How does a binder grip a surface that mixes charged side chains, hydrophobic patches and exposed backbone? Burying a polar group costs it its water, so each needs a partner, while the nonpolar patches need a close fit. This is the problem posed by a largely helical site on 2-oxo-4-hydroxy-4-carboxy-5-ureidoimidazoline decarboxylase, and our binder is a nanobody. All the structures and binding outcomes here are computed, and none comes from an experiment.

Target sequence: MADHTLDDLNEADEETFVDALGDVYETSPWVAERVVADRPFDSVEDLHEHMAGAVRDASAEHKLALLRAHPDLGEQTEMTDASEREQASAGLDELSPEQYETFQRLNETYRDRFGFPFIMAVKGASPDEIQAAMEERIDNSEATEFQTALDQVHEIARLRLEERFGE

Starting nanobody: QVQLVESGGGLVQAGGSLRLSCAASGRNFGRLLIGWFRQAPGKEREFVAVVRLFEDTTDYAHSVKGRFTISRDNAKNTVYLQMNSLKPEDTAVYYCAVSTSDDLESGWDYWGQGTQVTVSS

Here is the predicted structure of the unmutated complex.
């Protein structure tokens, strides 16, 4: 539930701004903390560009921690309400037993290879499309997949901001 | 759970070349750096070369720059050190190491057993 408009957040104190936006990047309030001084933002797109820039400029350790904060796709693990809604929109809460086992195996293989969970903005995708993406991306180099996963994190954040402010 | 195995060491004449390999096995726990260090008898272990895995960039100690090249085979989880124009002062045990920190001066988390390189005059 959105508590504030963008105009409200442009005028809010820093604590209110960070509390409102600190979960746009998965459990990474430091992103909101880094952009609070860049206010006012002209649009939701402008806000997202600044947040993405803060992530892009961050250390490899901060970027890796951001990636590792995400839940596995298609598993019954505790996650934020936003992540739960996103996975439900792609049917990941209704996998067959065979699909569930496949996602568990792919998630384990992916994590063992790259050191972070598989990340994809799943809006509009089916379980089969997500599985195909996992199977293709597991063959990427570590550097390529690190950047691909960050690109997906940025898309997830963009979609979360649209949901929050697009009404 | 990470194992690092170096190979490719040996005896070589001054001016010669060697290629060292480091094969990493086991789970990736969030590694950021893979590098090479060396230790000559009676001396402290010193940095030689590093690959920053996510940036895909390299760096070298001044003493080896231009002579040594670090590279990797992404498919085989293997890092190489090509050593050209070897000098007697390059004689050392060479170690592969992995770090989960992006700071070269921090402690390194995992080390191989080392491989001996001996450069004769």
């Amino acid at each position: 539930m959105a508590d504030h408009t963008l105009d409200d957040l442009n005028e809010a104190d820093e604590e209110t701004f960070v509390d409102a936006l600190g979960d746009v990047y998965e459990t990474s309030p430091w992103v909101a903390e880094r952009v609070v001084a860049d206010r006012p933002f002209d649009s939701v797109e402008d806000l997202h560009e600044h947040m993405a820039g803060a992530v892009r400029d961050a250390s490899a350790e901060h970027k890796l921690a951001l990636l590792r904060a995400h839940p596995d796709l298609g598993e019954q693990t505790e996650m934020t309400d936003a992540s739960e809604r996103e996975q439900a929109s792609a049917g990941l809460d209704e996998l067959s037993p065979e699909q569930y086992e496949t996602f568990q195996r792919l998630n384990e293989t992916y994590r063992d290879r790259f050191g972070f969970p598989f990340i994809m903005a799943v809006k509009g995708a089916s379980p089969d499309e997500i599985q195909a993406a996992m199977e293709e991306r597991i063959d990427n180099s570590e550097a390529t997949e690190f950047q691909t996963a960050l690109d997906q994190v940025h898309e997830i954040a963009r979609l979360r901001l649209e949901e929050r402010f697009g009404e | 759970q990470v194992q690092l195995v170096e190979s490719g060491g040996g005896l070589v004449q001054a001016g010669g070349s060697l290629r060292l390999s480091c094969a990493a096995s086991g789970r990736n726990f969030g590694r950021l750096l893979i590098g090479w260090f060396r230790q000559a008898p009676g001396k402290e272990r010193e940095f030689v070369a590093v690959v920053r895995l996510f940036e895909d960039t390299t760096d070298y100690a001044h003493s080896v720059k231009g002579r040594f090249t670090i590279s990797r085979d992404n498919a085989k989880n293997t890092v190489y050190l090509q050593m050209n124009s070897l000098k007697p002062e390059d004689t050392a045990v060479y170690y592969c190491a992995v770090s989960t920190s992006d700071d070269l001066e921090s402690g390194w988390d995992y080390w191989g057993q080392g491989t001996q390189v001996t450069v004769s005059s």

Numbering runs sequentially along each chain, without an antibody scheme. Each round makes one or two swaps in the template, the best nanobody so far, and is judged against it.

Round 1 swaps G to K at position 30 in CDR1, where glycine only grazes the target's L64, R68 and G115. Predicted binding is far weaker. The lysine rests against L64, but the nanobody's N28 loses its hydrogen bonds to the target backbone at D112, R113 and F114. A side chain here probably displaces the loop. The template stays.

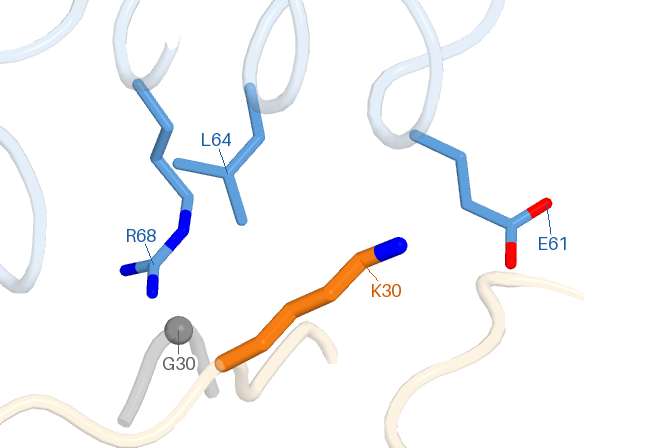
G to K at position 30, with the old side chain gray, the new one orange, and target residues E61, L64 and R68 blue. Only one of the repeated predictions is pictured each time, with dashes for its possible hydrogen bonds; some don't hold up in repeat predictions, and the text doesn't count them.

Round 2 tries N to L at position 28. This CDR1 asparagine lies against target residues 113 to 115 and hydrogen-bonds to E142 and to the backbone of D112, R113 and F114. The swap is predicted to destabilize the complex severely and is dropped. No reliable pose emerges. Leucine is similar in size but lacks the amide, so it would likely leave buried polar groups unpaired.

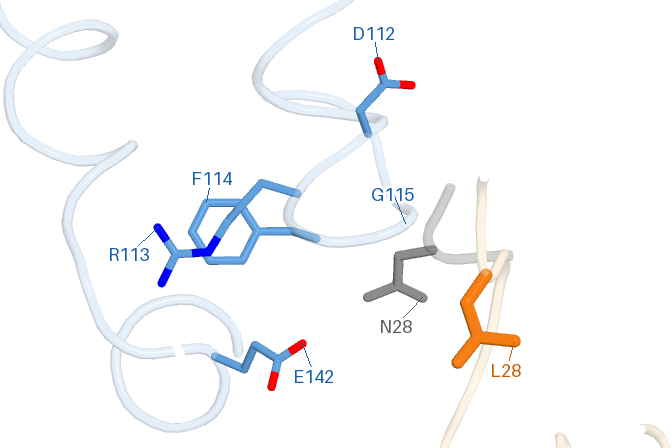
N to L at position 28, beside target residues D112 to G115 and E142.

Round 3 combines G to E at position 30 with F to L at position 54, a CDR2 residue that contacts the target's L64, E142 and F146. Predicted binding is much weaker, and neither swap is kept. The pose is uncertain. Losing the glycine could be enough, given round 1, but the two effects cannot be separated.

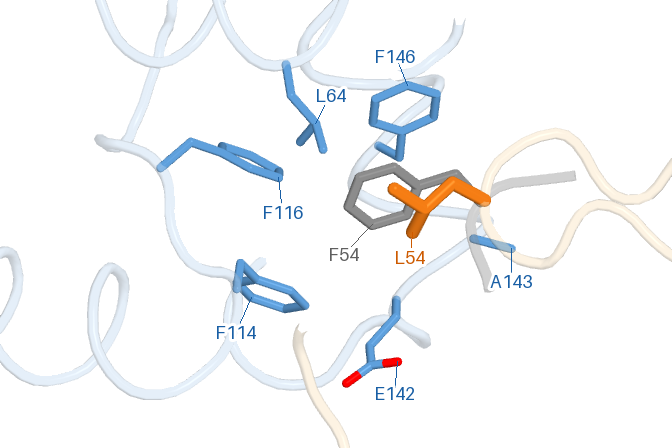
F to L at position 54, with target residues including L64, E142 and F146.

Round 4 makes R to I at position 31, where the CDR1 arginine forms a salt bridge with the target's E142. This is predicted to destabilize the complex, so the arginine stays. Isoleucine finds no lasting partner, and the nanobody's N28 loses its bonds to E142 and F114. New packing by binder residues L53 and F54 apparently cannot replace the polar network around the carboxylate.

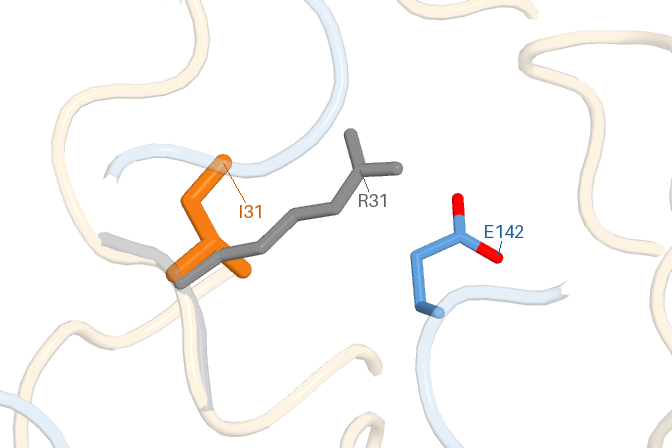
R to I at position 31, near the target's E142.

Round 5 brings F to D at position 54, replacing the ring that lies on the target's L64, E142 and F146. Predicted binding is stronger, and this design becomes the template. The aspartate still touches F146 and forms a salt bridge with the target's K63, a plausible source of the gain. Elsewhere, binder L53 settles against E142 and F146, and the backbone of binder F29 bonds to R68, while R27 loses a salt bridge to E108 and N28 its bond to F114.

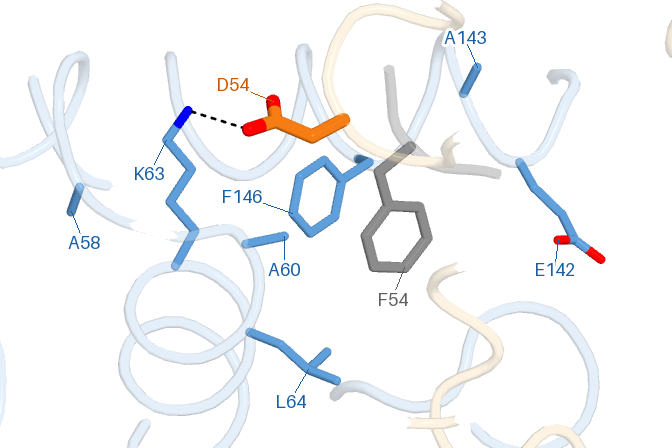
F to D at position 54, with target residues including K63, L64, E142 and F146.

Round 6 pairs R to K at position 27 with F to A at position 29, both in CDR1. The arginine packs against the target's D112 and forms a salt bridge with it, while the phenylalanine bonds to the target's R68 through its backbone. Together the swaps are predicted to stabilize the complex, and both carry forward. Lysine retains the packing without the salt bridge, and alanine retains the backbone bond. These contacts do not explain the gain.

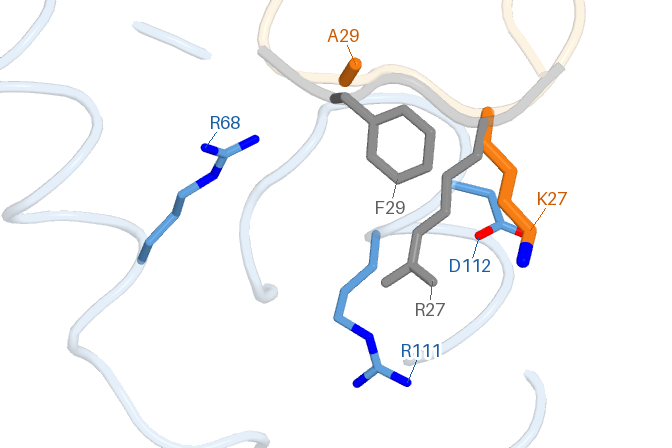
R to K at position 27 and F to A at position 29, with target residues R68, R111 and D112.

Round 7 tests L to K at position 32 in CDR1 and D to Y at position 102 in CDR3. The leucine sits on the target's A60, E61 and L64. The aspartate packs and hydrogen-bonds at A60 and E61, despite sharing the glutamate's charge. Predicted binding is far weaker, so the template stands. With no dependable pose, we can only suspect a buried lysine charge, a crowded tyrosine, or both.

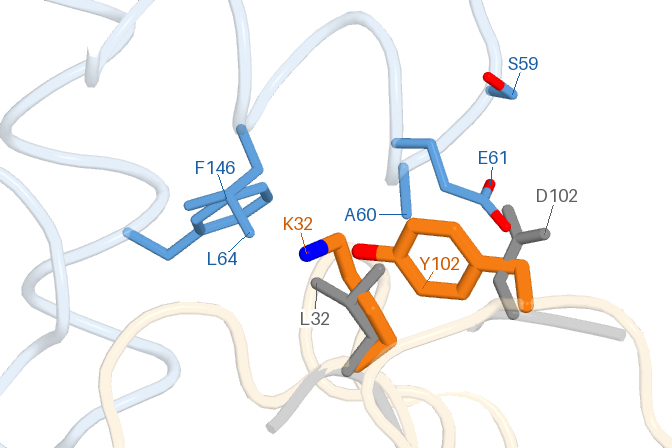
L to K at position 32 and D to Y at position 102, laid onto the template's pose near target residues A60, E61 and L64.

Round 8 changes CDR2, with L to T at position 53 and D to W at position 54. The leucine touches the target's E142 and F146, and the aspartate touches F146 and pairs with K63. The result is stronger predicted binding, and both swaps enter the template. T53 makes a backbone-to-backbone hydrogen bond with the target's A143, and W54 packs against A60 and F146. Binder N74 regains contact with S141, while A29 loses its bond to R68 and R72 its packing on A143. Nonpolar burial and backbone pairing may together outweigh the lost salt bridge.

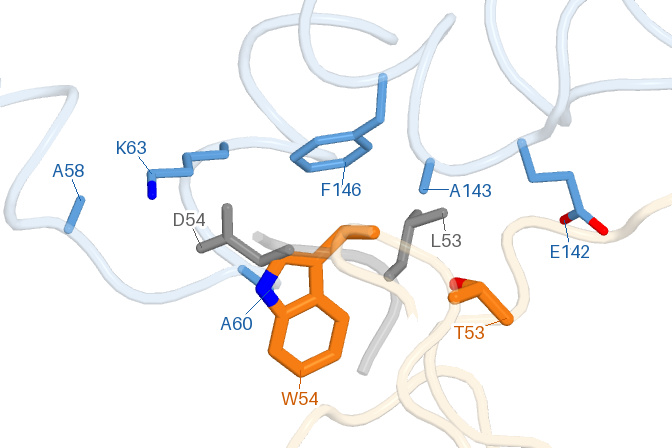
L to T at position 53 and D to W at position 54, with target residues including A60, K63, A143 and F146.

Round 9 makes G to R at position 30, beside the target's L64, R68 and G115, and W to L at position 54, against its A60 and F146. The pair is predicted to destabilize the complex greatly and is discarded. No clear pose results. As in round 3, leucine arrives alongside a loss of glycine, so it cannot be judged alone.

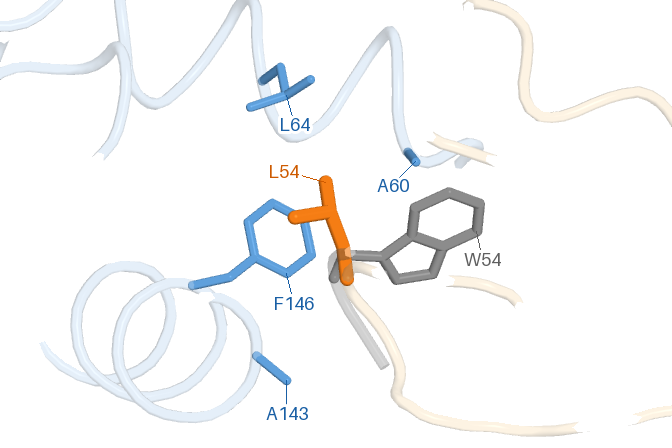
W to L at position 54, with target residues A60, L64, A143 and F146.

Round 10 swaps T to K at position 100, a CDR3 residue that just brushes the target's E61. Predicted binding is essentially unchanged, and the threonine is retained. The lysine also only brushes E61, so its opposite charge seems too poorly placed to help.

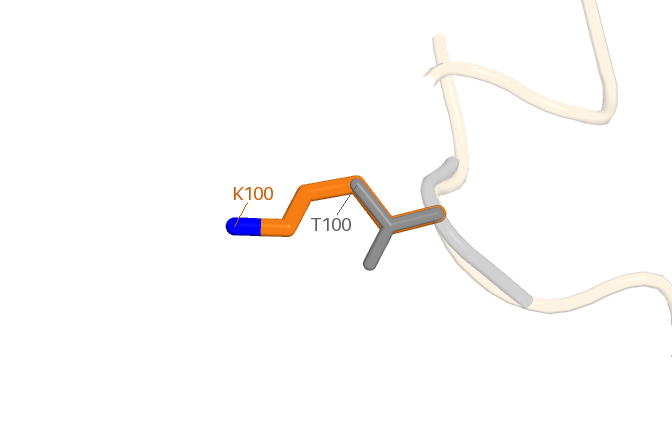
T to K at position 100, with no target residue close enough to be drawn.

Round 11 tries N to F at position 28, bonded to the target's 112 to 114 backbone, and T to Y at position 100, at the fringe of its E61. Predicted binding is much weaker, and the template holds. The pose is unreliable. A ring cannot supply the amide's hydrogen bonds, although the tyrosine may contribute too.

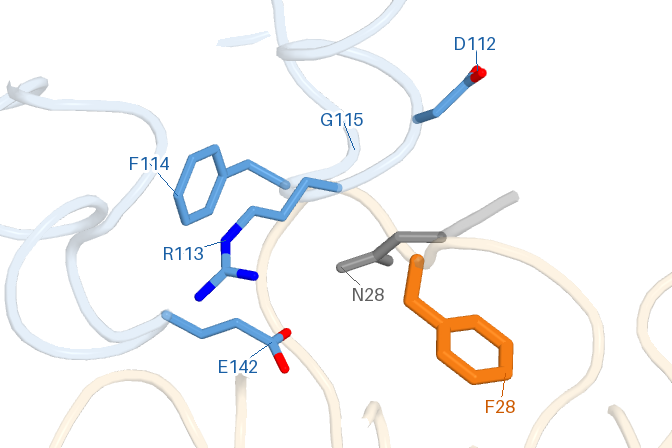
N to F at position 28, laid onto the template's pose beside target residues D112 to G115 and E142.

Round 12 joins N to T at position 28, with its bonds to the target's backbone and E142, and D to S at position 56, a CDR2 residue resting on the target's A143. This is predicted to destabilize the complex sharply, and neither swap stays. The model finds no settled pose. Threonine is polar, but its hydroxyl may not reach the same partners.

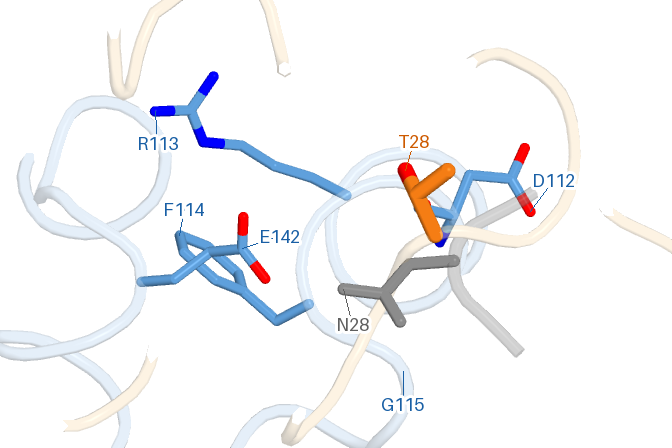
N to T at position 28, laid onto the template's pose near target residues D112 to G115 and E142.

Round 13 makes T to N at position 53, whose backbone pairs with the target's A143, and S to Y at position 101, which hydrogen-bonds to the target's E61 from CDR3. Predicted binding is far weaker, and both are set aside. Without a trustworthy pose the cause is open, though tyrosine may be too long to reproduce the serine's bond.

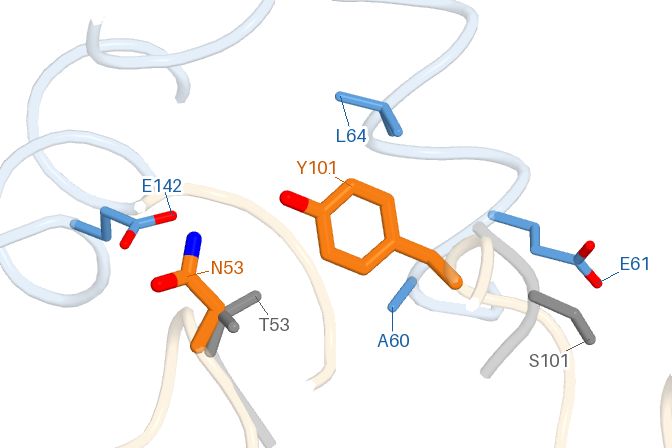
T to N at position 53 and S to Y at position 101, laid onto the template's pose with target residues A60, E61, L64 and E142.

Round 14 tests K to Q at position 27, which leans on the target's D112, and N to H at position 28, which bonds to its backbone and E142. A large destabilization of the complex is predicted, so the template remains. Docking is uncertain. Histidine can donate and accept hydrogen bonds, but perhaps with the wrong geometry, and the glutamine's share is unknown.

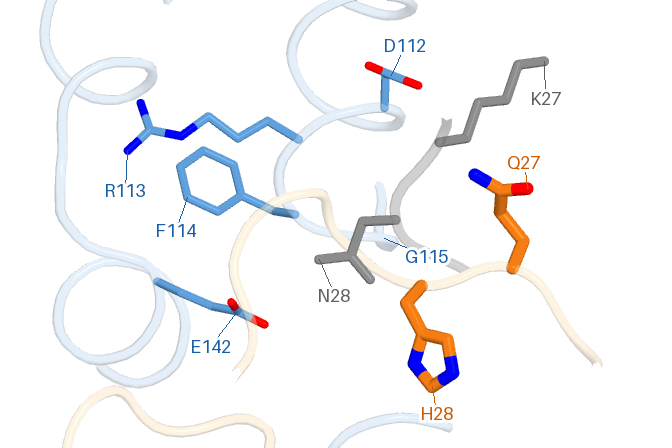
K to Q at position 27 and N to H at position 28, with target residues D112 to G115 and E142.

Round 15 combines N to S at position 28 with S to G at position 101, shortening side chains that bond to the target's 113 to 114 backbone and E61, respectively. Predicted binding is much weaker, and the pair is dropped. No firm pose appears, possibly because two polar anchors are disturbed at once.

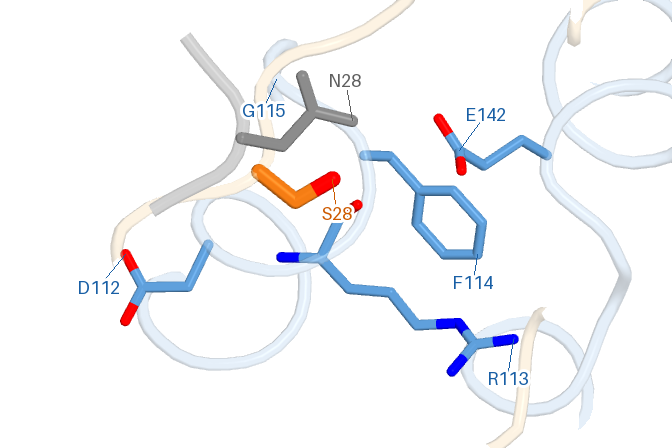
N to S at position 28, laid onto the template's pose by target residues D112 to G115 and E142.

Round 16 swaps D to Y at position 56, against the target's A143, and T to H at position 100, barely within reach of its E61. The two are predicted to destabilize the complex heavily and are not kept. The pose is again doubtful. Since position 100 tolerates lysine, crowding at 56 is a reasonable but untested guess.

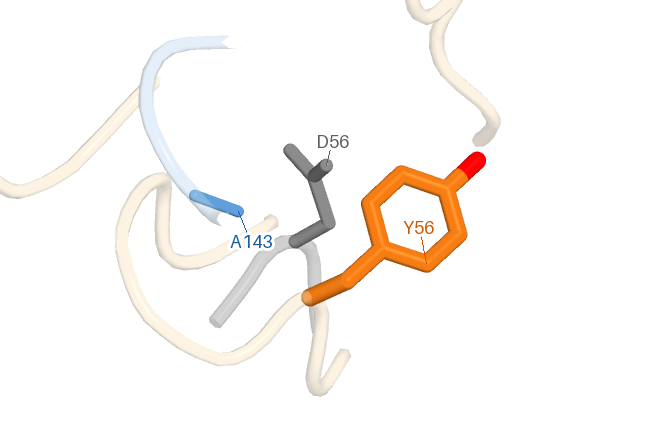
D to Y at position 56, near the target's A143.

The best design is therefore the template from round 8, carrying K27, A29, T53 and W54. Its modelled interface is confident, and its predicted binding is far stronger than the starting nanobody's.

Final nanobody: QVQLVESGGGLVQAGGSLRLSCAASGKNAGRLLIGWFRQAPGKEREFVAVVRTWEDTTDYAHSVKGRFTISRDNAKNTVYLQMNSLKPEDTAVYYCAVSTSDDLESGWDYWGQGTQVTVSS

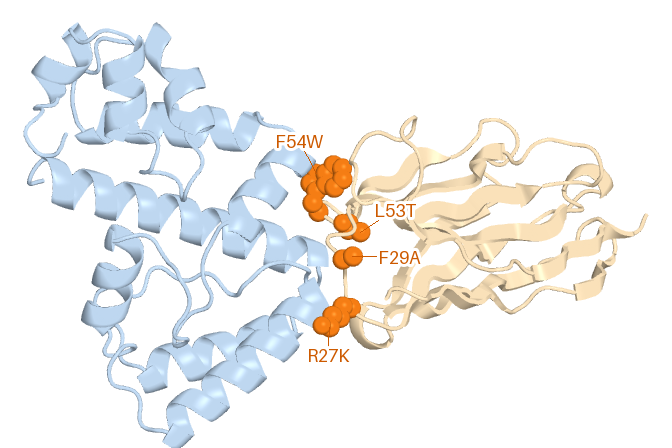
The whole final complex, with the target pale blue, the nanobody pale orange, and side chains that differ from the start as orange spheres.

What does this target want? The predictions favor asparagine at binder position 28, whose amide bonds to the target's exposed backbone and E142, and glycine at 30, which seems to let that loop seat. They favor arginine at 31, joining the nanobody's framework R72 in pairing with E142. In CDR2, they favor T53 with W54, giving a backbone bond to the target's A143 and aromatic packing on its A60 and F146, although aspartate at 54 offers another route through K63.

The binder's L32, D56, S101 and D102 complete the contacts with the target's A60, E61, L64 and A143. They are best retained, though each was changed only in a pair. Position 100 accepts lysine without predicted benefit. Above all, the predictions argue against replacing the amide at 28, adding a long charged side chain at 30, or trading the charge at 31 for a hydrophobic group.